# Reading a Nanobody Interface on Cas2, One Mutation at a Time

The target is the CRISPR-associated endonuclease Cas2 from an unclassified Candidatus Nitrotoga, a member of a protein family that helps bacteria store fragments of invading DNA. The chain used here may be one domain of the full protein. The binder is a nanobody, a single antibody domain that recognizes its target mainly through three loops, CDR1, CDR2 and CDR3. Every structure and every outcome below is computed; nothing has been measured in a laboratory.

Target sequence: MHGFWIIAYDIADNRRRVRVDRVLKNYAVRVQESVFEGWISHSRLRQLKRELHAEMDTVHDHIRLYALCHWCEGAIKSQGKGRRAEDVDYYIF

Starting nanobody: QVQLVETGGGLVQPGGSLRLSCTASGFTVSGYVMTWYRQAPGKQRELVAVISSLMGRTNYTDSVRGRFTISRDNTKNMVYLQMNSLKPEDTAVYYCNVLLSSSWGQGTQVTVSS

Here is the predicted structure of the unmutated complex.
């Protein structure tokens, strides 16, 4: 099952930001300086989250994923900002 | 200079409709993820609707899904929020913005009251 995702980040450290950008380019297309969009399967989204976690500093960095597809409703069900086990903030519409 | 101006708010009875407009200058709305937020008195600003840059895909917070529609008109460089079946809990100041921007306009007041 595929969903359309917006991925937005707030990463102050230049080296970590460059590494996060490189990960995101494998899954999505940059539309703003710190915002990517892409059509991502459920399994590739799980892989993306693992790769992002490997590059980010969970204390200082924030990455938010926004689901914009009705087909991904069952994957992430919470509304608003929240923290999950992967240390990445999630937004679900 | 980048500017977003919200208009179209007003007083409306429950069950009524309003169409909010967001006029952008200094940038092209189609190149950005555009959003509507709202803020009721004493509450935090909350995301209401989003429209993606690449494919114009949309989503909504649960409380407005099926009642509100975000859209954009690239020829006029505008973003809209069509609000139908309005409820008193929709009373708030509504803001449009670019995703991740901390620069807010004045917003437009929507009041739903009998």
């Amino acid at each position: 099952m595929h969903g359309f995702w917006i991925i937005a980040y707030d990463i102050a450290d230049n080296r970590r930001r460059v590494r996060v950008d490189r990960v995101l380019k494998n899954y999505a297309v940059r539309v703003q300086e710190s915002v990517f969009e892409g059509w991502i399967s459920h399994s590739r989204l799980r892989q993306l989250k693992r790769e992002l976690h490997a590059e980010m500093d969970t204390v200082h960095d924030h990455i938010r994923l926004y689901a914009l597809c009705h087909w991904c409703e069952g994957a992430i069900k919470s509304q608003g900002k929240g923290r999950r086990a992967e240390d990445v903030d999630y937004y679900i519409f | 200079q980048v500017q977003l101006v919200e208009t179209g708010g007003g007083l409306v009875q429950p069950g009524g409709s309003l169409r909010l407009s967001c006029t952008a200058s200094g940038f092209t709305v189609s190149g950005y993820v555009m959003t509507w937020y709202r803020q009721a008195p004493g509450k935090q600003r909350e995301l209401v609707a989003v429209i993606s840059s690449l494919m114009g895909r949309t989503n909504y917070t649960d409380s407005v899904r099926g009642r509100f529609t975000i859209s954009r008109d690239n020829t006029k460089n505008m973003v809209y929020l069509q609000m139908n079946s309005l409820k008193p809990e929709d009373t708030a100041v509504y803001y449009c913005n670019v995703l991740l921007s901390s620069s807010w306009g004045q917003g437009t007041q929507v009041t739903v009251s009998s």

Residues are numbered sequentially along each chain, so the nanobody numbers do not follow an antibody scheme.

In the starting model, the nanobody lies against strands of Cas2 that offer a mostly greasy surface. CDR2 supplies much of the contact. Its Ser52, Met55 and Arg57 all reach the target's Phe4, while Val50 and Asn59 rest against the target's Leu68. Ser53 and Leu54 make backbone hydrogen bonds to the target's Glu37 and sit against its Val31. From CDR1, Tyr32 and Val33 meet the target's Gln32, and Val33 also touches Ile6 and Glu37. In CDR3, Leu99 and Leu100 cover target residues including Ala8, Val35 and Tyr66. Leu47, from the framework, adds contact with the target's Tyr66 and Phe93.

Each mutant below changes one residue of the working design, the best version so far.

## S52I

S52I is predicted to bind far more weakly than the starting design, so Ser52 stays. This CDR2 serine is a small residue resting against the target's Phe4 and Ile6. Isoleucine might seem a natural partner for those two hydrophobic side chains, but the model finds no placement for the mutant that it can trust. A likely reason is size: the branched side chain may need more room than this spot offers.

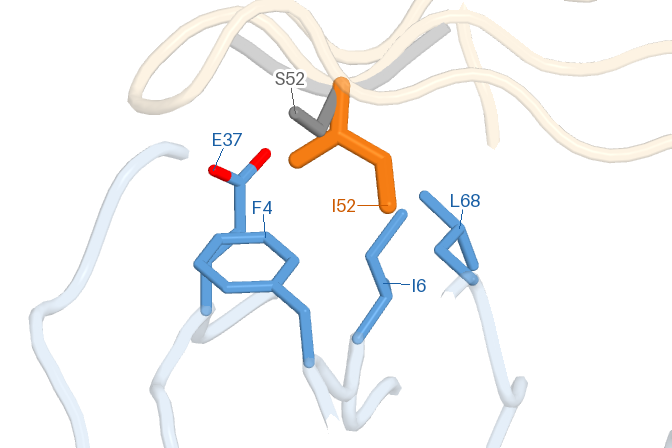
Close-up of S52I laid onto the earlier design's pose, with the old side chain in gray, the new one in orange and the target's Phe4, Ile6, Glu37 and Leu68 in blue. Each close-up shows one of several predicted models, with close polar atoms joined by dashes; some don't hold up in repeat predictions, and the text doesn't count them.

## Y32F

Y32F is computed to be neutral, performing about as well as the working design, which keeps its tyrosine. The residue belongs to CDR1 and lies against the target's Gln32. Phenylalanine keeps the aromatic ring and loses only the hydroxyl group, and the contact with Gln32 remains. The hydroxyl therefore probably contributes little here, while the ring provides the contact.

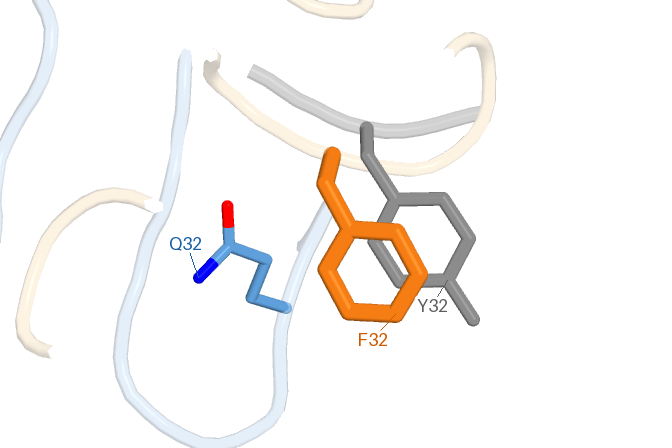
Close-up of Y32F beside the target's Gln32.

## V33I

V33I underperforms in silico, and Val33 is retained. In the working design this CDR1 valine touches the target's Ile6 and Glu37, and its backbone hydrogen-bonds to the target's Gln32. Isoleucine is just as hydrophobic and only slightly larger, yet the mutant has no reliable modelled pose. Since the greasy character is unchanged, the added bulk is the likelier problem.

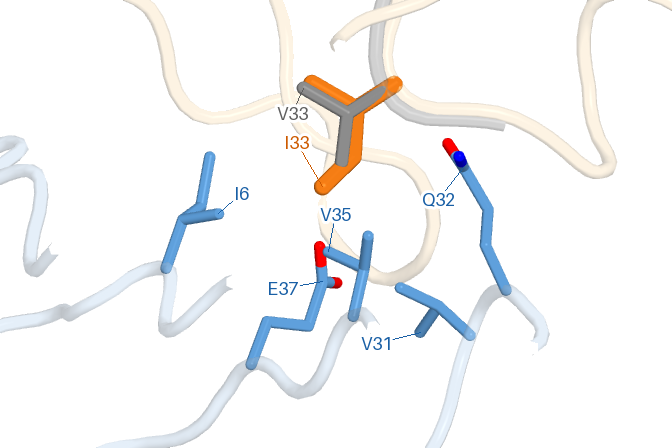
Close-up of V33I with the target's Ile6, Val31, Gln32, Val35 and Glu37.

## T58N

T58N is predicted to bind more weakly, so the threonine stays in place. Thr58 is a CDR2 residue at the margin of the interface, with only a faint contact to the target's Leu68. Asparagine swaps a small, branched side chain for a more polar one, and the model no longer commits to a binding position. With so little contact to lose, the interface itself doesn't explain the drop.

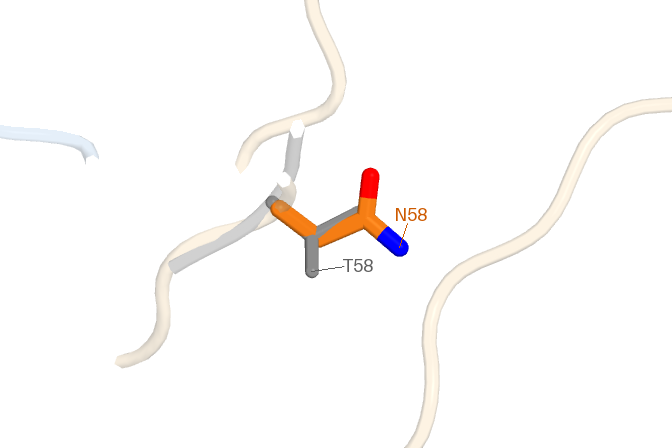
Close-up of T58N laid onto the earlier design's pose, where no target residue is close enough to be drawn.

## V33R

V33R is computed to be strongly unfavorable, and the working design keeps Val33. On paper, the positive charge of arginine could be drawn to the target's Glu37, which the valine already touches. The prediction shows no such benefit, because the mutant has no dependable pose. Arginine is much longer than valine and carries a charge, so it probably suits the space beside the target's Ile6 poorly.

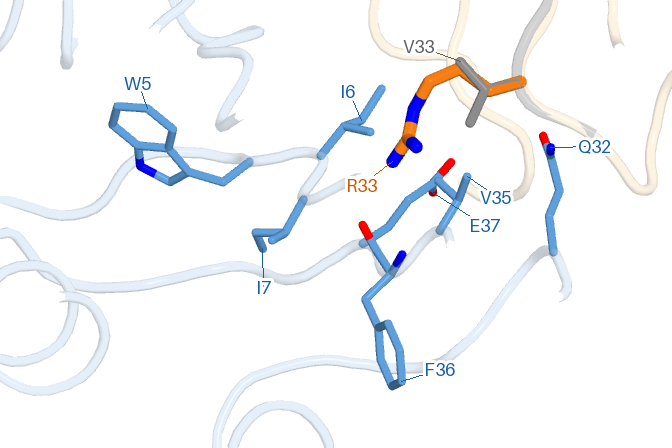
Close-up of V33R laid onto the earlier design's pose, with the target's Trp5, Ile6, Ile7, Gln32, Val35, Phe36 and Glu37.

## V33N

V33N falls far behind the working design in silico, and valine is kept once more. Asparagine is close to valine in size, so this mutant mainly tests polarity. The model again fails to place the binder with confidence, leaving the valine's contacts with the target's Ile6, Glu37 and Gln32 without a trusted replacement. A polar side chain is probably a poor substitute for a hydrophobic one next to Ile6.

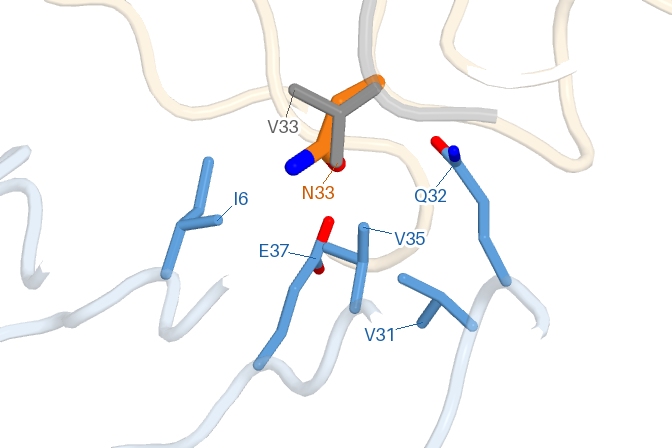
Close-up of V33N laid onto the earlier design's pose, with the target's Ile6, Val31, Gln32, Val35 and Glu37.

## R57I

R57I is predicted to bind more tightly, and it becomes part of the working design. Arg57, in CDR2, lies against two aromatic residues of the target, Phe4 and Trp39. Isoleucine keeps both contacts and adds one with the target's Leu68, although Val33 loses its contact with Glu37 elsewhere in the interface. The gain plausibly comes from placing an uncharged, hydrophobic side chain among hydrophobic neighbors.

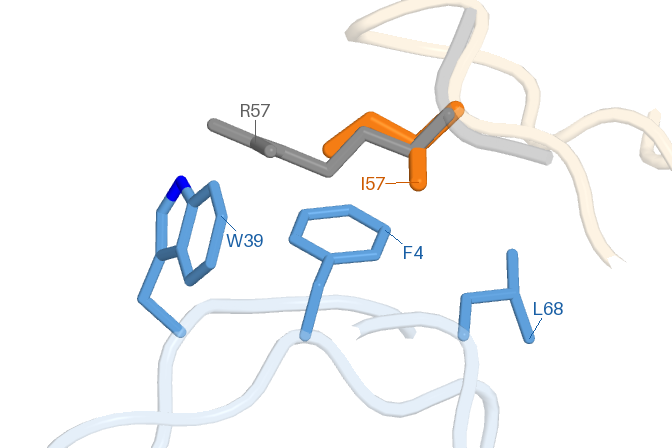
Close-up of R57I with the target's Phe4, Trp39 and Leu68.

## I57P

I57P underperforms the new working design, so Ile57 remains. Proline still touches the target's Phe4, Trp39 and Leu68, and it even reaches His70. The binder shifts as a whole, however. Ser53 gains a side-chain hydrogen bond to the target's Glu37, while Leu54 loses Val29 and Met55 loses Phe4. Proline's rigid ring restricts the backbone, which may be why the loop no longer sits as it did.

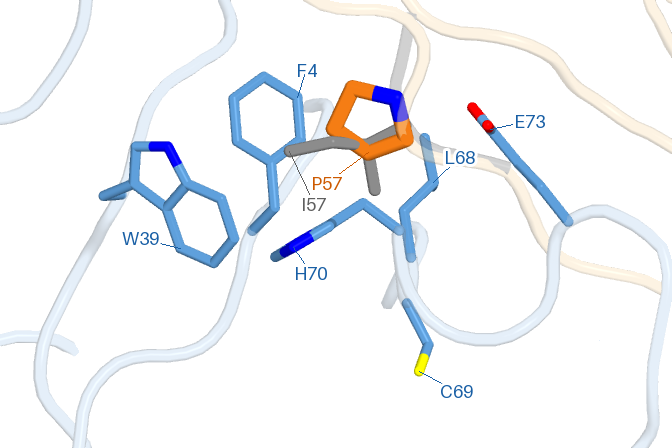
Close-up of I57P with the old binder laid onto the new pose, showing the target's Phe4, Trp39, Leu68, Cys69, His70 and Glu73.

## L100W

L100W is computed to be unfavorable, and Leu100 stays. This CDR3 leucine nestles against the target's Ala8, Ser34 and Val35. Tryptophan keeps Ala8 but trades the other two for Tyr9 and Arg64, with a new hydrogen bond from its side chain to the backbone of Tyr9. Asn59 also gains a hydrogen bond, to the backbone of the target's Leu68, while neighboring Leu99 loses Val35. The large ring system probably cannot fit where leucine does, and the added hydrogen bonds don't make up for it in the prediction.

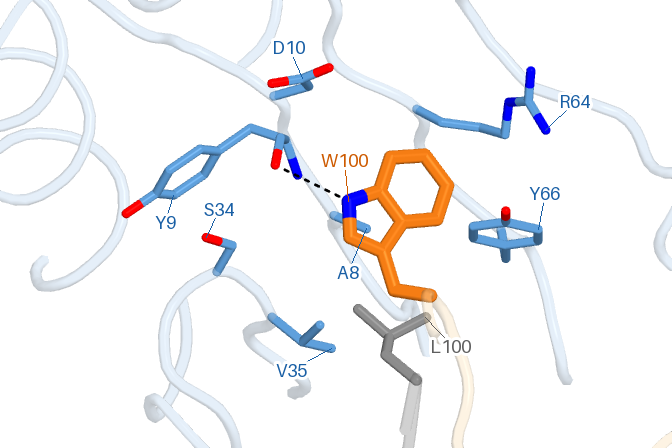
Close-up of L100W with the target's Ala8, Tyr9, Asp10, Ser34, Val35, Arg64 and Tyr66.

## S53E

S53E is predicted to bind far more weakly, leaving Ser53 in the working design. The serine sits in CDR2 against the target's Val31, and its backbone hydrogen-bonds to the target's Glu37. With glutamate in its place, the model offers no pose worth trusting. Charge gives a simple reason: the mutation brings a second negative side chain close to Glu37, and the two should repel.

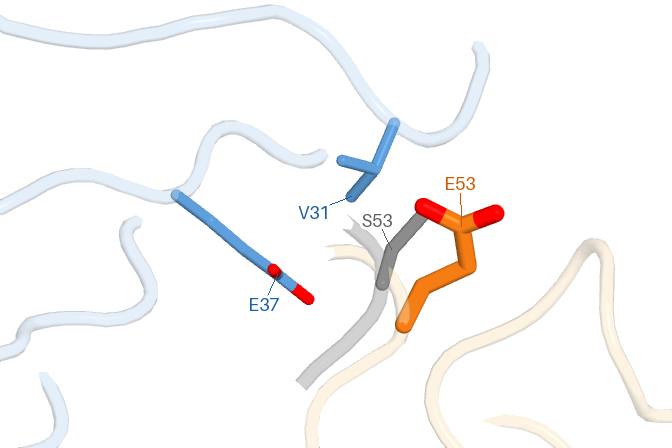
Close-up of S53E with the target's Val31 and Glu37.

## V50I

V50I outperforms the working design in silico and is carried forward alongside R57I. Val50, at the start of CDR2, touches the target's Leu68 and Phe93. Isoleucine keeps Leu68 and adds Ile6 and Tyr66, though the contact with Phe93 drops out of this model. The slightly longer hydrophobic side chain probably fills the space between these greasy target residues better.

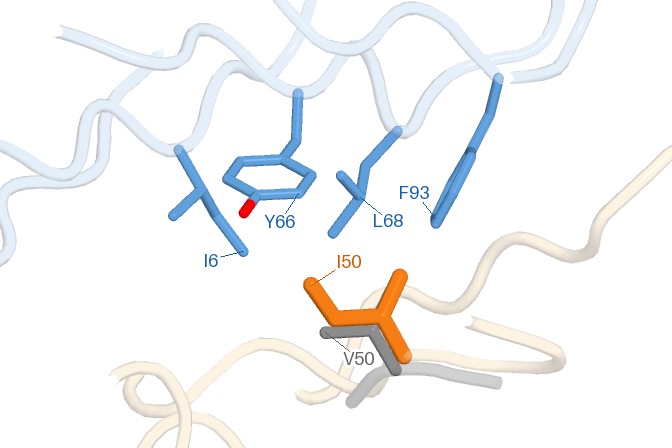
Close-up of V50I with the target's Ile6, Tyr66, Leu68 and Phe93.

## S52H

S52H is computed to be strongly unfavorable, so the design goes on with Ser52. In the current working design this serine touches only the target's Phe4. Histidine brings a ring that could in principle stack on that phenylalanine, but the mutant has no convincing pose. As with isoleucine at this position, the larger side chain is probably hard to accommodate.

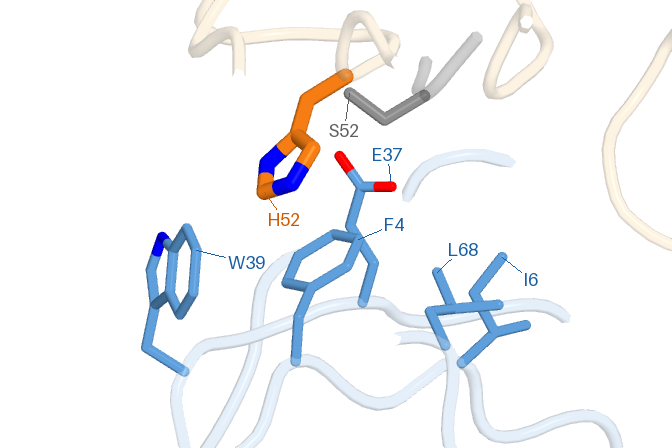
Close-up of S52H with the target's Phe4, Ile6, Glu37, Trp39 and Leu68.

## S52G

S52G is predicted to bind more weakly, and the serine is kept. Glycine goes the other way in size, removing the side chain altogether. The binder shifts, the contact with the target's Phe4 disappears, and only glancing contacts with Ile6, Glu37 and Leu68 remain. Glycine also makes a backbone more flexible, which may loosen this part of CDR2.

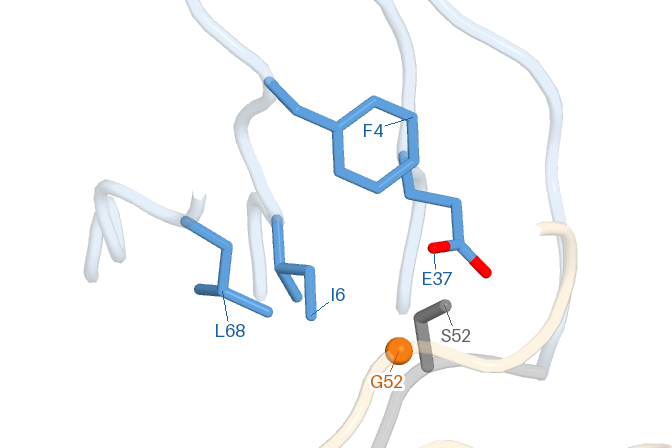
Close-up of S52G with the target's Phe4, Ile6, Glu37 and Leu68.

## S52R

S52R trails the working design by a wide margin in silico, and Ser52 holds its place. Arginine is long and positively charged, and the target's Glu37 is nearby as a possible partner. Even so, the model doesn't arrive at a trustworthy pose. The bulk of arginine probably outweighs any attraction between the charges.

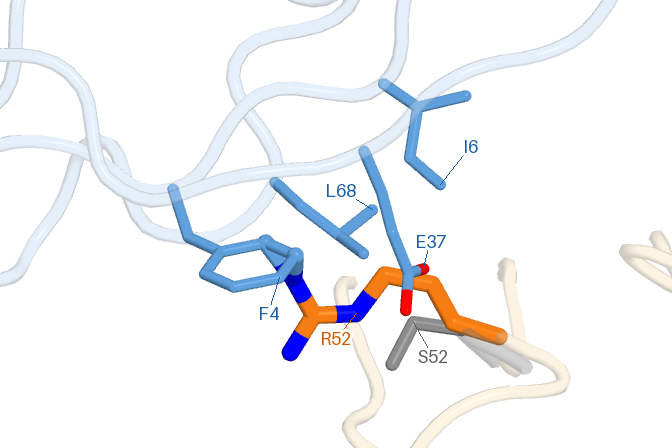
Close-up of S52R laid beside the target's Phe4, Ile6, Glu37 and Leu68.

## I50F

I50F is predicted to bind far more weakly, and Ile50 remains. Phenylalanine touches the same target residues as isoleucine does: Ile6, Tyr66 and Leu68. The contacts therefore don't account for so large a drop. Phenylalanine's flat ring is bulkier than isoleucine, so a strained fit is possible, but the model doesn't show this directly.

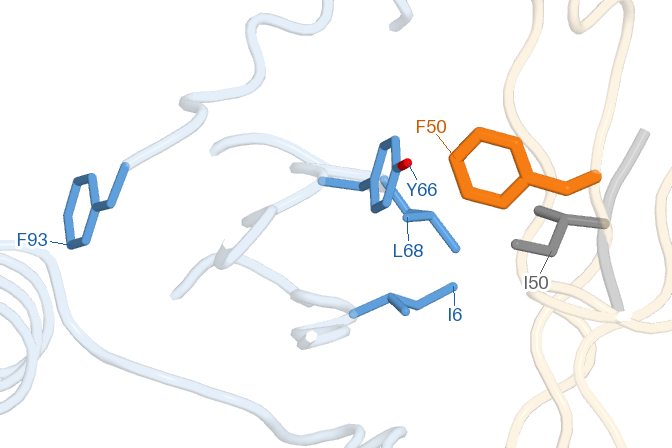
Close-up of I50F with the target's Ile6, Tyr66, Leu68 and Phe93.

## S52Q

S52Q is computed to be strongly unfavorable, so serine stays at this position. Glutamine actually touches more of the target than serine does, reaching Phe4, Ile6, Glu37 and Leu68. The price appears elsewhere: the binder shifts, Ser53 gives up Val31 while gaining a side-chain hydrogen bond to Glu37, and Leu54 loses Val29. The longer side chain probably makes its contacts by pushing the loop out of its earlier position.

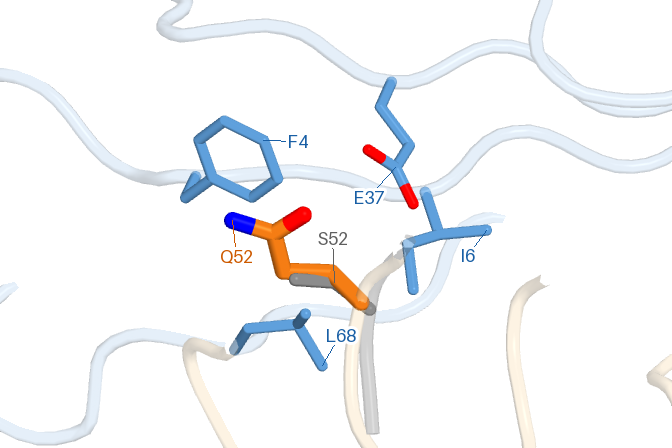
Close-up of S52Q with the target's Phe4, Ile6, Glu37 and Leu68.

## S53A

S53A is predicted to bind more tightly and joins the working design. Alanine keeps both the contact with the target's Val31 and the backbone hydrogen bond to Glu37, which doesn't depend on the side chain. The one recorded loss is Leu54's contact with Val29. Serine's hydroxyl had no hydrogen bond to the target in the working design, so removing it may simply leave a better match for the hydrophobic Val31.

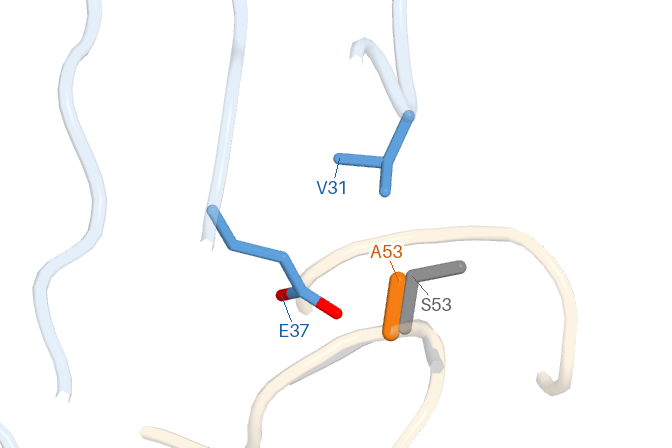
Close-up of S53A with the target's Val31 and Glu37.

## The final design

The best design overall is R57I/V50I/S53A, which is predicted to bind far more tightly than the starting nanobody. Each mutation is computed to be favorable when added on its own to the design before it. The model is only moderately confident in the resulting interface.

Final nanobody: QVQLVETGGGLVQPGGSLRLSCTASGFTVSGYVMTWYRQAPGKQRELVAIISALMGITNYTDSVRGRFTISRDNTKNMVYLQMNSLKPEDTAVYYCNVLLSSSWGQGTQVTVSS

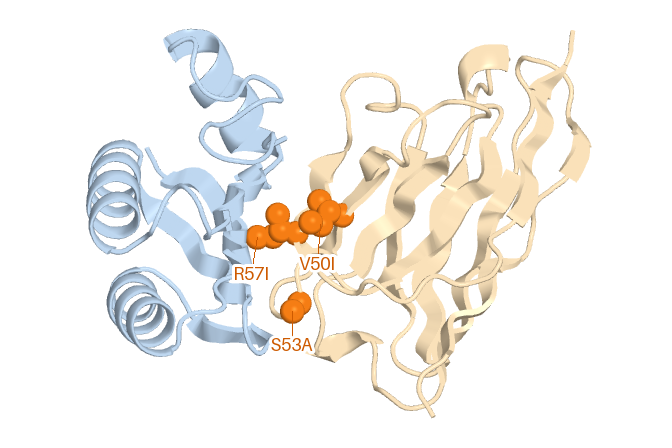
The whole final complex, with the target in pale blue, the binder in pale orange and the side chains that differ from the start as orange spheres.

In this complex, Ile57 covers the target's Phe4, Trp39 and Leu68, while Ile50 meets Ile6, Tyr66, Leu68 and Phe93. Ala53 stays against Val31. A salt bridge also appears between the binder's framework Arg65 and the target's Glu73, although Arg65 itself was never mutated.

## What this target wants from a binder

The predictions favor a close-fitting, largely hydrophobic CDR2. Position 57 does best with isoleucine, which suits the target's Phe4, Trp39 and Leu68 better than a charged arginine or a rigid proline. Position 50 also favors isoleucine: valine is predicted to be weaker, and phenylalanine much weaker. Position 53 calls for something small beside the target's Val31, with alanine ahead of serine, and an acidic side chain near Glu37 is best avoided.

Position 52 is the strictest. Serine is favored over everything tried there, with glycine worse and the larger isoleucine, histidine, arginine and glutamine much worse. Extra contacts didn't rescue glutamine, a reminder that touching more of the target isn't the same as fitting it.

In CDR1, position 33 favors valine, with isoleucine worse and arginine or asparagine much worse. Position 32 needs an aromatic ring as far as tested, and tyrosine and phenylalanine serve about equally. In CDR3, leucine is favored over tryptophan at position 100, next to the target's Ala8, Ser34 and Val35. Thr58 is best left alone, though the reason is unclear.

Leu47, Leu54, Met55, Asn59 and Leu99 also contribute contacts in the model, including Asn59's side-chain hydrogen bond to the backbone of the target's Ala67. None of them was varied, so their importance is inferred from the modelled structure alone. For this surface, the predictions favor modest hydrophobic side chains matched to the space available, and they warn against bulk or charge where the fit is already tight.